# Mutating an antibody Fv against a DUF222 domain-containing protein

The surface covered by this antibody lay on a DUF222 domain-containing protein from Actinomycetes, of which the sequence below may be a single domain. One part of the patch ran from a loop into a helix and mixed charged residues with serines, a leucine and a histidine. The other took in the end of a later helix and the short tail beyond it.

Target sequence: MSRSEGRPTLVRATDAAAGLKSGTWESVHALAVLAMVSRDSSVLERAHTTAAGLKPGTWESVVALARLAEAEQDLGSIA

Starting antibody: VH: QVQLKQSGPGLVQPSQSLSITCTVSGFSLTDLGVHWVRQSPGKGLEWLGVIFENGNTTYNTPFTSRLSINKDNSKSQVFFKMNSLQSNDTAIYYCARPSRYFKGVMDYWGQGTLVTVSA VL: DILLTQSPVILSVSPGERVSFSCRASQSVDVHLHWYQQRTNGSPRLLIKYVKTLESGIPSRFSGSGSGTDFTLSINSVESEDIADYYCQQHKTAPLTFGAGTKLELK

A structure prediction model supplied every structure and binding outcome described here, and none was measured. Antibody residues are marked VH or VL and numbered sequentially along each chain, and residues without a chain label belong to the target. Each mutant was made from, and compared with, the baseline, meaning the best design up to that point.

Mutant 1. VH Phe102 to Arg replaced a CDR-H3 ring that rested against Ser41, Leu44 and Glu45 of the target. By the model, this mutant was far less likely to bind, and it was discarded. It could not be placed on the target with confidence. A flat, nonpolar ring probably suited this helix face better than a flexible, charged chain, even with a glutamate nearby.

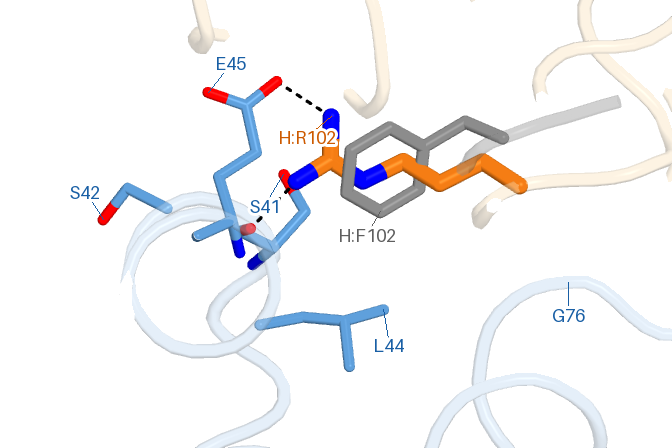
VH Phe102 to Arg, with the old side chain in gray, the new one in orange, and target Ser41, Ser42, Leu44, Glu45 and Gly76 in blue. Here and below, any dashes link polar atoms that lie close in one sampled model; the description keeps to bonds found in a majority of the models.

Mutant 2. VH Gly104 to His added a side chain at a CDR-H3 position that only grazed Gly76 and Ile78. The predicted chance of binding hardly moved, so the baseline stayed. The histidine leaned on Ile78 and VL Thr53 reached Ser42, but the backbone hydrogen bond between VH Lys103 and Gly76 disappeared. The gains and the loss may have cancelled.

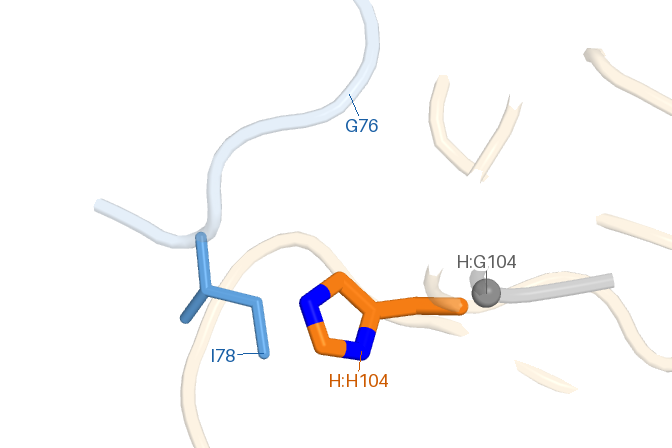
VH Gly104 to His, beside target Gly76 and Ile78.

Mutant 3. VL Asp30 to Asn altered the CDR-L1 residue that formed a salt bridge with Arg39. Binding became much less likely in the model, and the aspartate was retained. No reliable complex emerged. Asparagine has nearly the same shape as aspartate but no charge, which suggested that the charge was what mattered opposite Arg39.

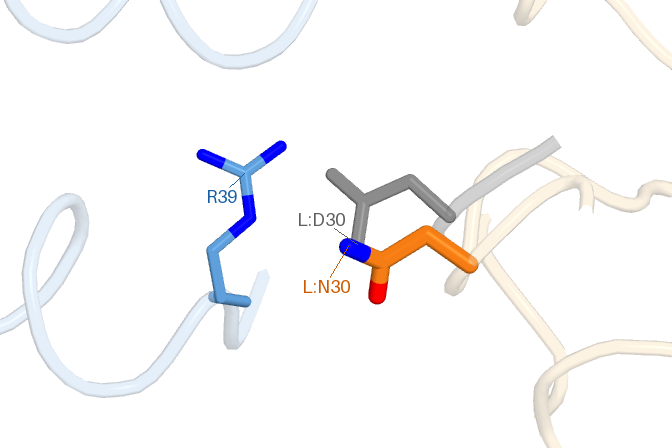
VL Asp30 to Asn, with target Arg39.

Mutant 4. VH His35 to Met and VH Phe102 to Ser were combined with VL Asp30 to Gln and VL Lys49 to His. The histidine had brushed Ile78, the phenylalanine had covered Ser41, Leu44 and Glu45, and the aspartate and lysine had formed salt bridges with Arg39 and Glu45, respectively. The model judged the combination far less likely to bind, and it was dropped. Its position on the target was uncertain. Losing the ring and the charge pairs was a plausible cause, though the separate effects could not be untangled.

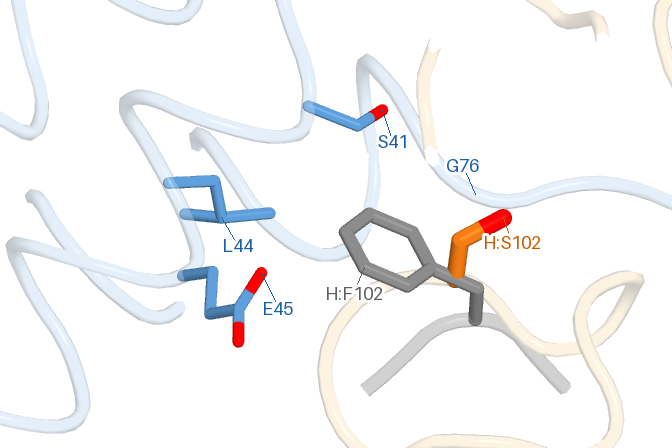
VH Phe102 to Ser, with target Ser41, Leu44, Glu45 and Gly76.

Mutant 5. VH Thr58 to Ile came with VL His32 to Tyr, VL Thr53 to Asn and VL Leu96 to Gln. VL His32 had rested on Leu75 and VL Thr53 had hydrogen-bonded to Ser41, while the other two had no lasting contact. This mutant was more likely to bind, by the model, and became the baseline with all four mutations. VL Tyr32 still lay against Leu75 and added hydrogen bonds to Arg39 and the backbone of Asp74. VL Asn53 hydrogen-bonded to Ser41 and Glu45 and touched Ser42, and VL His91 settled against Ile78. VH Ile58 and VL Gln96 made no regular contact. The longer reach of the tyrosine hydroxyl and the asparagine amide offered a likely explanation, but no mutation was tested alone.

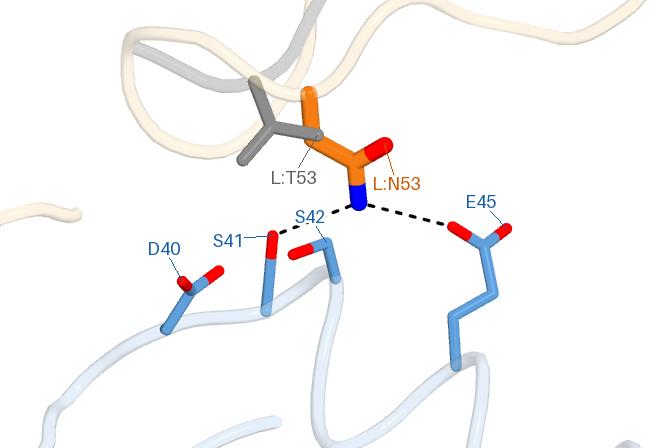
VL Thr53 to Asn, among target Asp40, Ser41, Ser42 and Glu45.

Mutant 6. VL Val31 to Lys changed a small CDR-L1 side chain that sat against Arg39. The modelled likelihood of binding fell sharply, and valine stayed. The prediction gave no dependable arrangement of the complex. A lysine here may have repelled Arg39 or competed with it for the neighbouring VL Asp30.

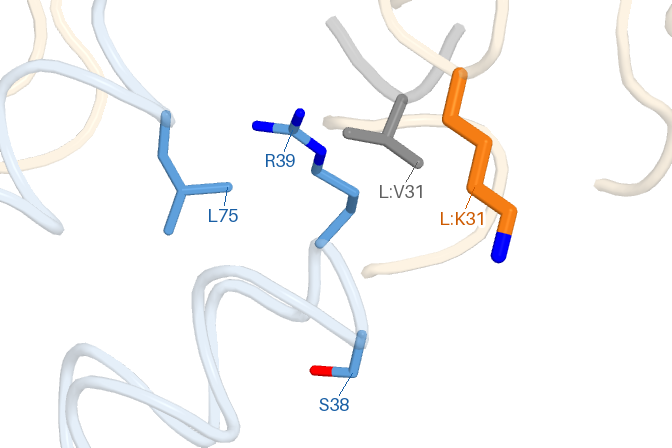
VL Val31 to Lys, near target Ser38, Arg39 and Leu75.

Mutant 7. VH Phe52 to Leu exchanged a CDR-H2 ring that lay against Ile78 for a smaller, branched side chain. The model found this mutant more likely to bind, and it became the baseline. The leucine had no persistent contact with the target, but VL His91 gained a hydrogen bond to the backbone of Ser77. Removing bulk may have let the target's tail settle more favorably against VL.

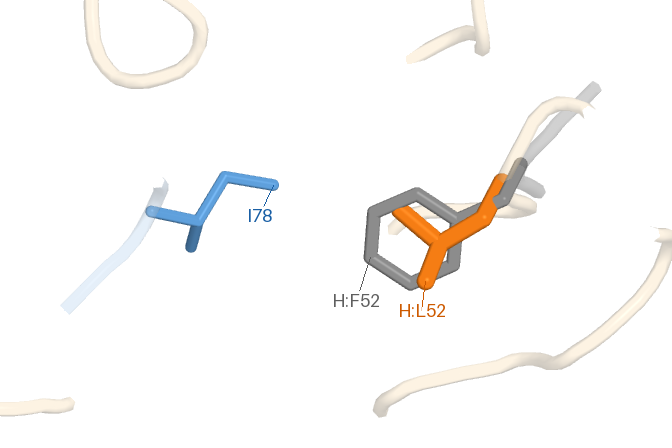
VH Phe52 to Leu, with target Ile78.

Mutant 8. VH Val50 to Arg put a long, charged side chain at a CDR-H2 position that had only skimmed Ile78. Binding was predicted to be about as likely as before, and the mutation was not kept. The arginine pressed against Ile78, while VL His91 lost its bond to the Ser77 backbone. One hold on the tail appeared to have been traded for another.

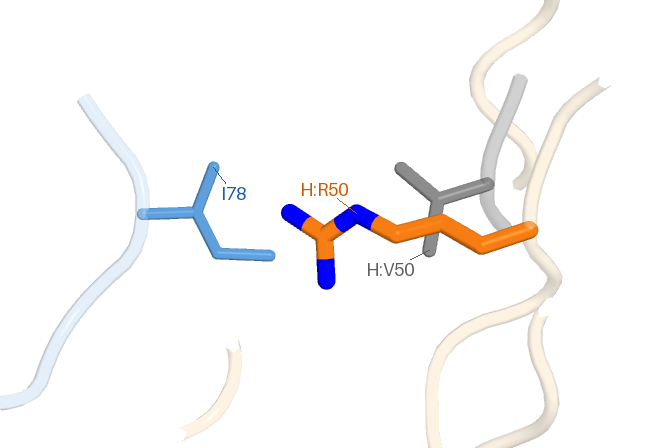
VH Val50 to Arg, next to target Ile78.

Mutant 9. VH Tyr101 to Arg replaced the CDR-H3 ring that lay against His48. The result was far less likely to bind, according to the model, and was set aside. There was no trustworthy complex to inspect. An aromatic ring can offer histidine a broad packing surface, which the more mobile, charged arginine presumably failed to reproduce.

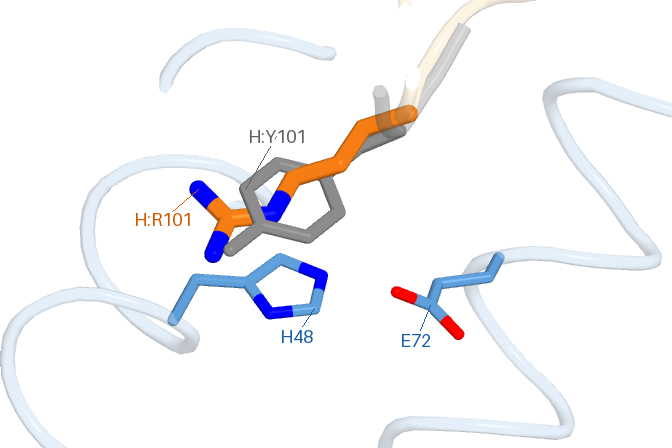
VH Tyr101 to Arg, with target His48 and Glu72.

Mutant 10. VH Lys103 to Asn shortened a CDR-H3 residue that touched Ile78 and shared a backbone hydrogen bond with Gly76. The model rated binding less likely, so lysine remained. The asparagine kept the Gly76 bond, touched Ser77 and hydrogen-bonded to the backbone of Ile78, and VL Glu55 no longer sat near the like-charged Glu45. These contacts did not readily explain the decline, although the lost packing against Ile78 may have counted.

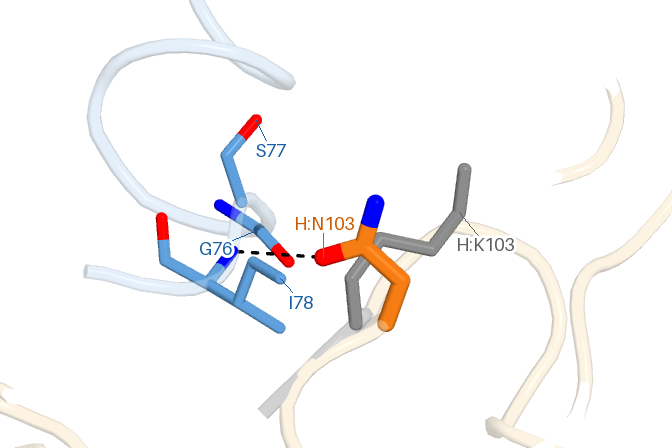
VH Lys103 to Asn, alongside target Gly76, Ser77 and Ile78.

Mutant 11. VH Pro98 to Ile changed a residue at the base of CDR-H3 that had no regular contact with the target. The predicted likelihood of binding rose, making this the new baseline. The isoleucine did not engage the target either, but VH Val50 now rested on Ile78 and VH Tyr101 reached Glu72. Proline restricts the backbone, so replacing it may have allowed the loop to adjust its fit.

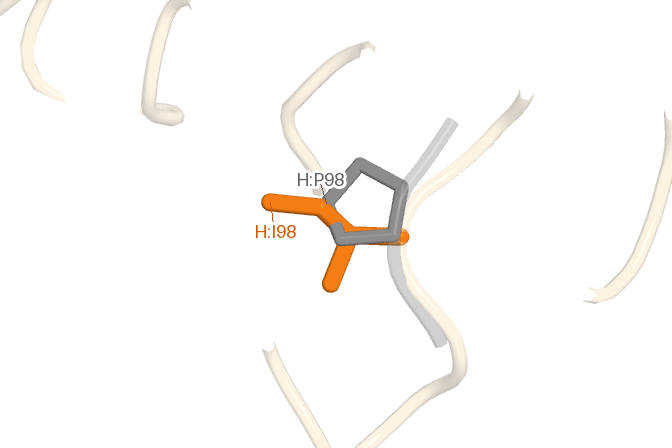
A close view of VH Pro98 to Ile.

Mutant 12. VH Lys103 to Arg was joined by VL Tyr32 to Lys, VL Lys49 to Phe and VL Tyr50 to Glu. VH Lys103 had held Gly76 and Ile78, and VL Tyr32 had linked Arg39, Asp74 and Leu75. VL Lys49 had paired with Glu45, while VL Tyr50 had lain against Ser41 and Leu75 and hydrogen-bonded to the latter's backbone. By the model, binding was far less likely, and the baseline stood. No convincing placement was found. The loss of both tyrosines around Leu75 and of the salt bridge could each have contributed.

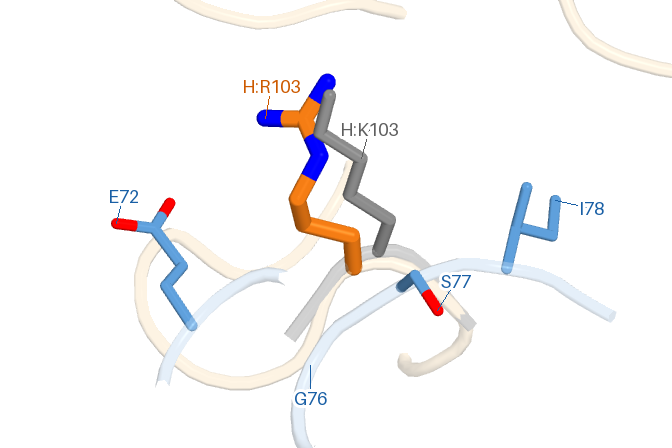
VH Lys103 to Arg, overlaid on the baseline's pose, with target Glu72, Gly76, Ser77 and Ile78.

Mutant 13. VH Ile58 to Thr, VH Tyr101 to Trp and VH Lys103 to Arg were made together with VL Tyr32 to Phe. In the baseline, VH Ile58 grazed Ile78, VH Tyr101 met His48 and Glu72, VH Lys103 held Gly76 and Ile78, and VL Tyr32 engaged Arg39, Asp74 and Leu75. The mutant came out less likely to bind in the model and was not kept. VH Trp101 retained only His48, VH Thr58 and VH Arg103 had no stable contact, and VH Val50 slipped off Ile78. VL Phe32 touched Leu75 and Ser77 but, lacking a hydroxyl, lost the tyrosine's hydrogen bonds. Even swaps within a chemical class thus shed contacts, and any of these losses might have mattered.

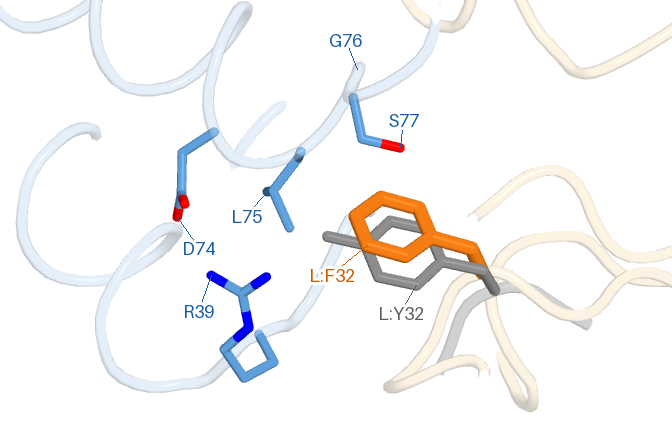
VL Tyr32 to Phe, with target Arg39, Asp74, Leu75, Gly76 and Ser77.

Mutant 14. VH Asn56 to Asp introduced a negative charge at a CDR-H2 position with no steady partner on the target. The model saw little difference in the chance of binding, and asparagine was kept. The aspartate found no partner either. A salt bridge appeared elsewhere, between VL Lys52 and Asp40, without evident benefit.

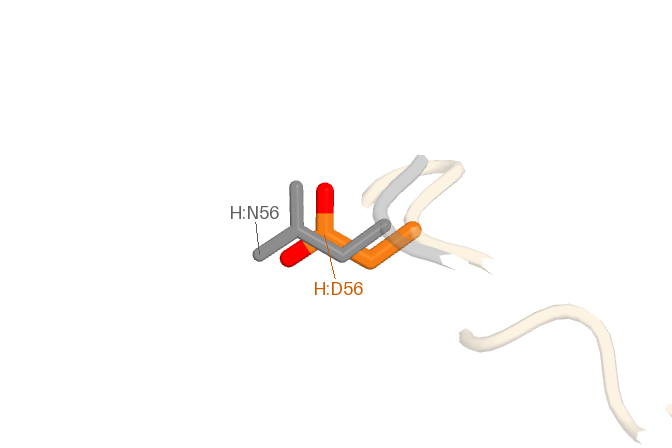
A close view of VH Asn56 to Asp.

Mutant 15. VH Glu53 to Asp shortened another CDR-H2 residue that made no sustained contact. This mutant was about as likely to bind as the baseline, by the model, and did not replace it. The aspartate also stayed clear of the target, so a small change that preserved the charge probably had little to act on.

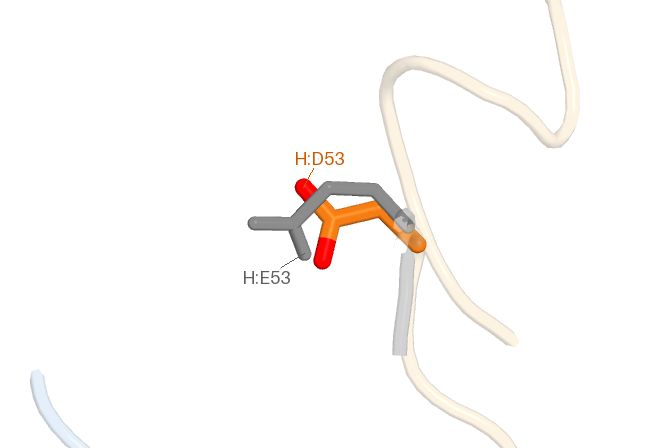
A close view of VH Glu53 to Asp.

Mutant 16. VH Val50 to Arg was tried again, now in a baseline that carried VH Ile98 and in which the valine rested on Ile78. The model made the mutant less likely to bind, and it was rejected. The arginine only brushed Ile78 and VH Tyr101 lost Glu72, although VL Lys52 paired with Asp40. A mutation that was neutral in mutant 8 seemed to carry a cost once the valine had a contact to lose.

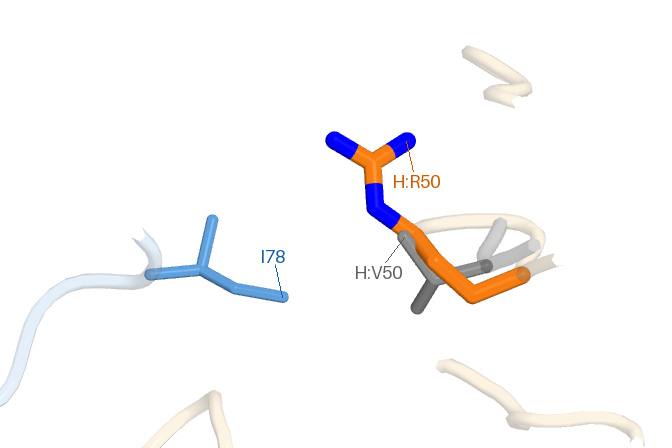
VH Val50 to Arg, with target Ile78.

Mutant 17. Four VL mutations came together: Val31 to Thr, Tyr32 to Phe, Val51 to Ala and Asn53 to Thr. VL Val31 had touched Arg39, VL Tyr32 had engaged Arg39, Asp74 and Leu75, and VL Asn53 had met Ser41, Ser42 and Glu45. VL Val51 had no regular contact. Predicted binding became much less likely, and none of the four was carried forward. VL Thr31 stayed on Arg39 and bonded to its backbone, but VL Phe32 barely reached the tyrosine's former partners, and VL Thr53 kept the serines without Glu45. VL His91 lost its Ser77 bond, and VL Lys92 came near the like-charged Arg39. The thinner hydrogen-bond network and this repulsion may have outweighed a new salt bridge between VL Lys52 and Asp40.

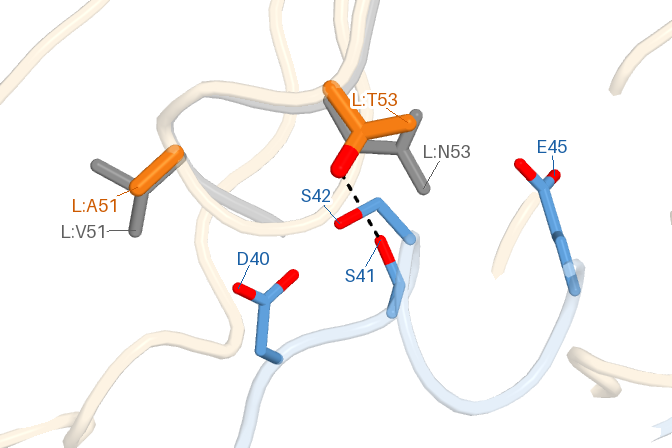
VL Asn53 to Thr and VL Val51 to Ala, with target Asp40, Ser41, Ser42 and Glu45.

Mutant 18. VL Val51 to Ile slightly enlarged a CDR-L2 residue that had no lasting contact with the target. The modelled chance of binding was essentially unchanged, and the baseline stayed. The isoleucine gained no contact, and VL Tyr32 ceased to rest on Leu75, a loss that seemed tolerable while its hydrogen bonds remained.

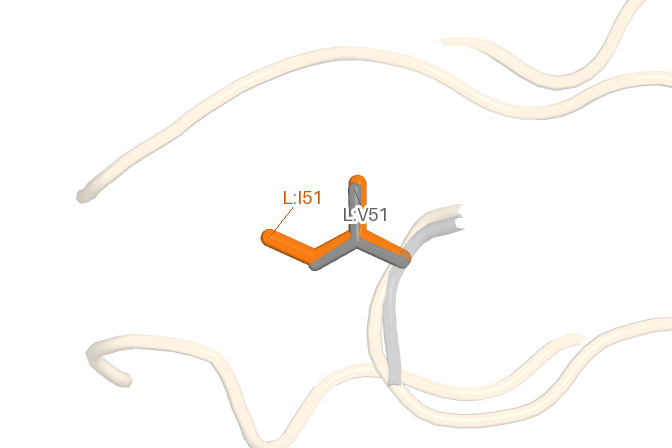
A close view of VL Val51 to Ile.

The best design overall was mutant 11, which the model rated far more likely to bind than the starting antibody, with moderate confidence in its predicted interface. It carried VH Phe52 to Leu, VH Thr58 to Ile, VH Pro98 to Ile, VL His32 to Tyr, VL Thr53 to Asn and VL Leu96 to Gln.

Final antibody: VH: QVQLKQSGPGLVQPSQSLSITCTVSGFSLTDLGVHWVRQSPGKGLEWLGVILENGNTIYNTPFTSRLSINKDNSKSQVFFKMNSLQSNDTAIYYCARISRYFKGVMDYWGQGTLVTVSA VL: DILLTQSPVILSVSPGERVSFSCRASQSVDVYLHWYQQRTNGSPRLLIKYVKNLESGIPSRFSGSGSGTDFTLSINSVESEDIADYYCQQHKTAPQTFGAGTKLELK

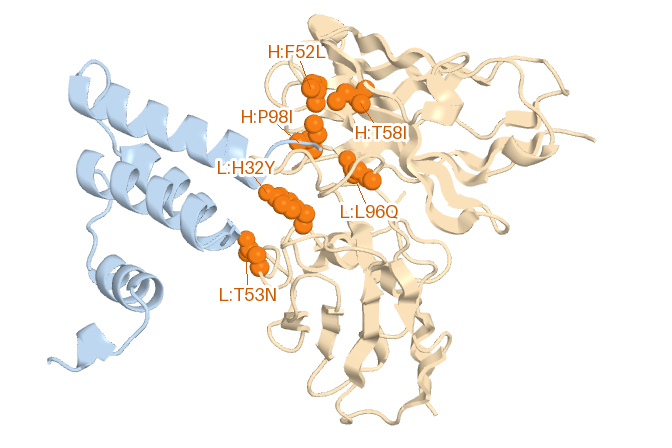
The whole final complex, with the target in pale blue, the antibody in pale orange and the side chains that differ from the start as orange spheres.

Against this target, the predictions favored aromatic rings at VH 101 and VH 102, covering His48 and the helix face around Leu44. At Arg39, they favored a negative charge at VL 30 and a small, uncharged neighbour at VL 31. They also favored tyrosines at VL 32 and VL 50 around Leu75, with lysine at VL 49 and asparagine at VL 53 facing Glu45, though this evidence came only from combined mutations. Near Ile78, the preferred residues were lysine at VH 103, valine at VH 50 and leucine over phenylalanine at VH 52, while isoleucine at VH 98 appeared to help indirectly. The changes to avoid, by the model, were arginine in place of either CDR-H3 ring, loss of the negative charge opposite Arg39, and a new positive charge beside it.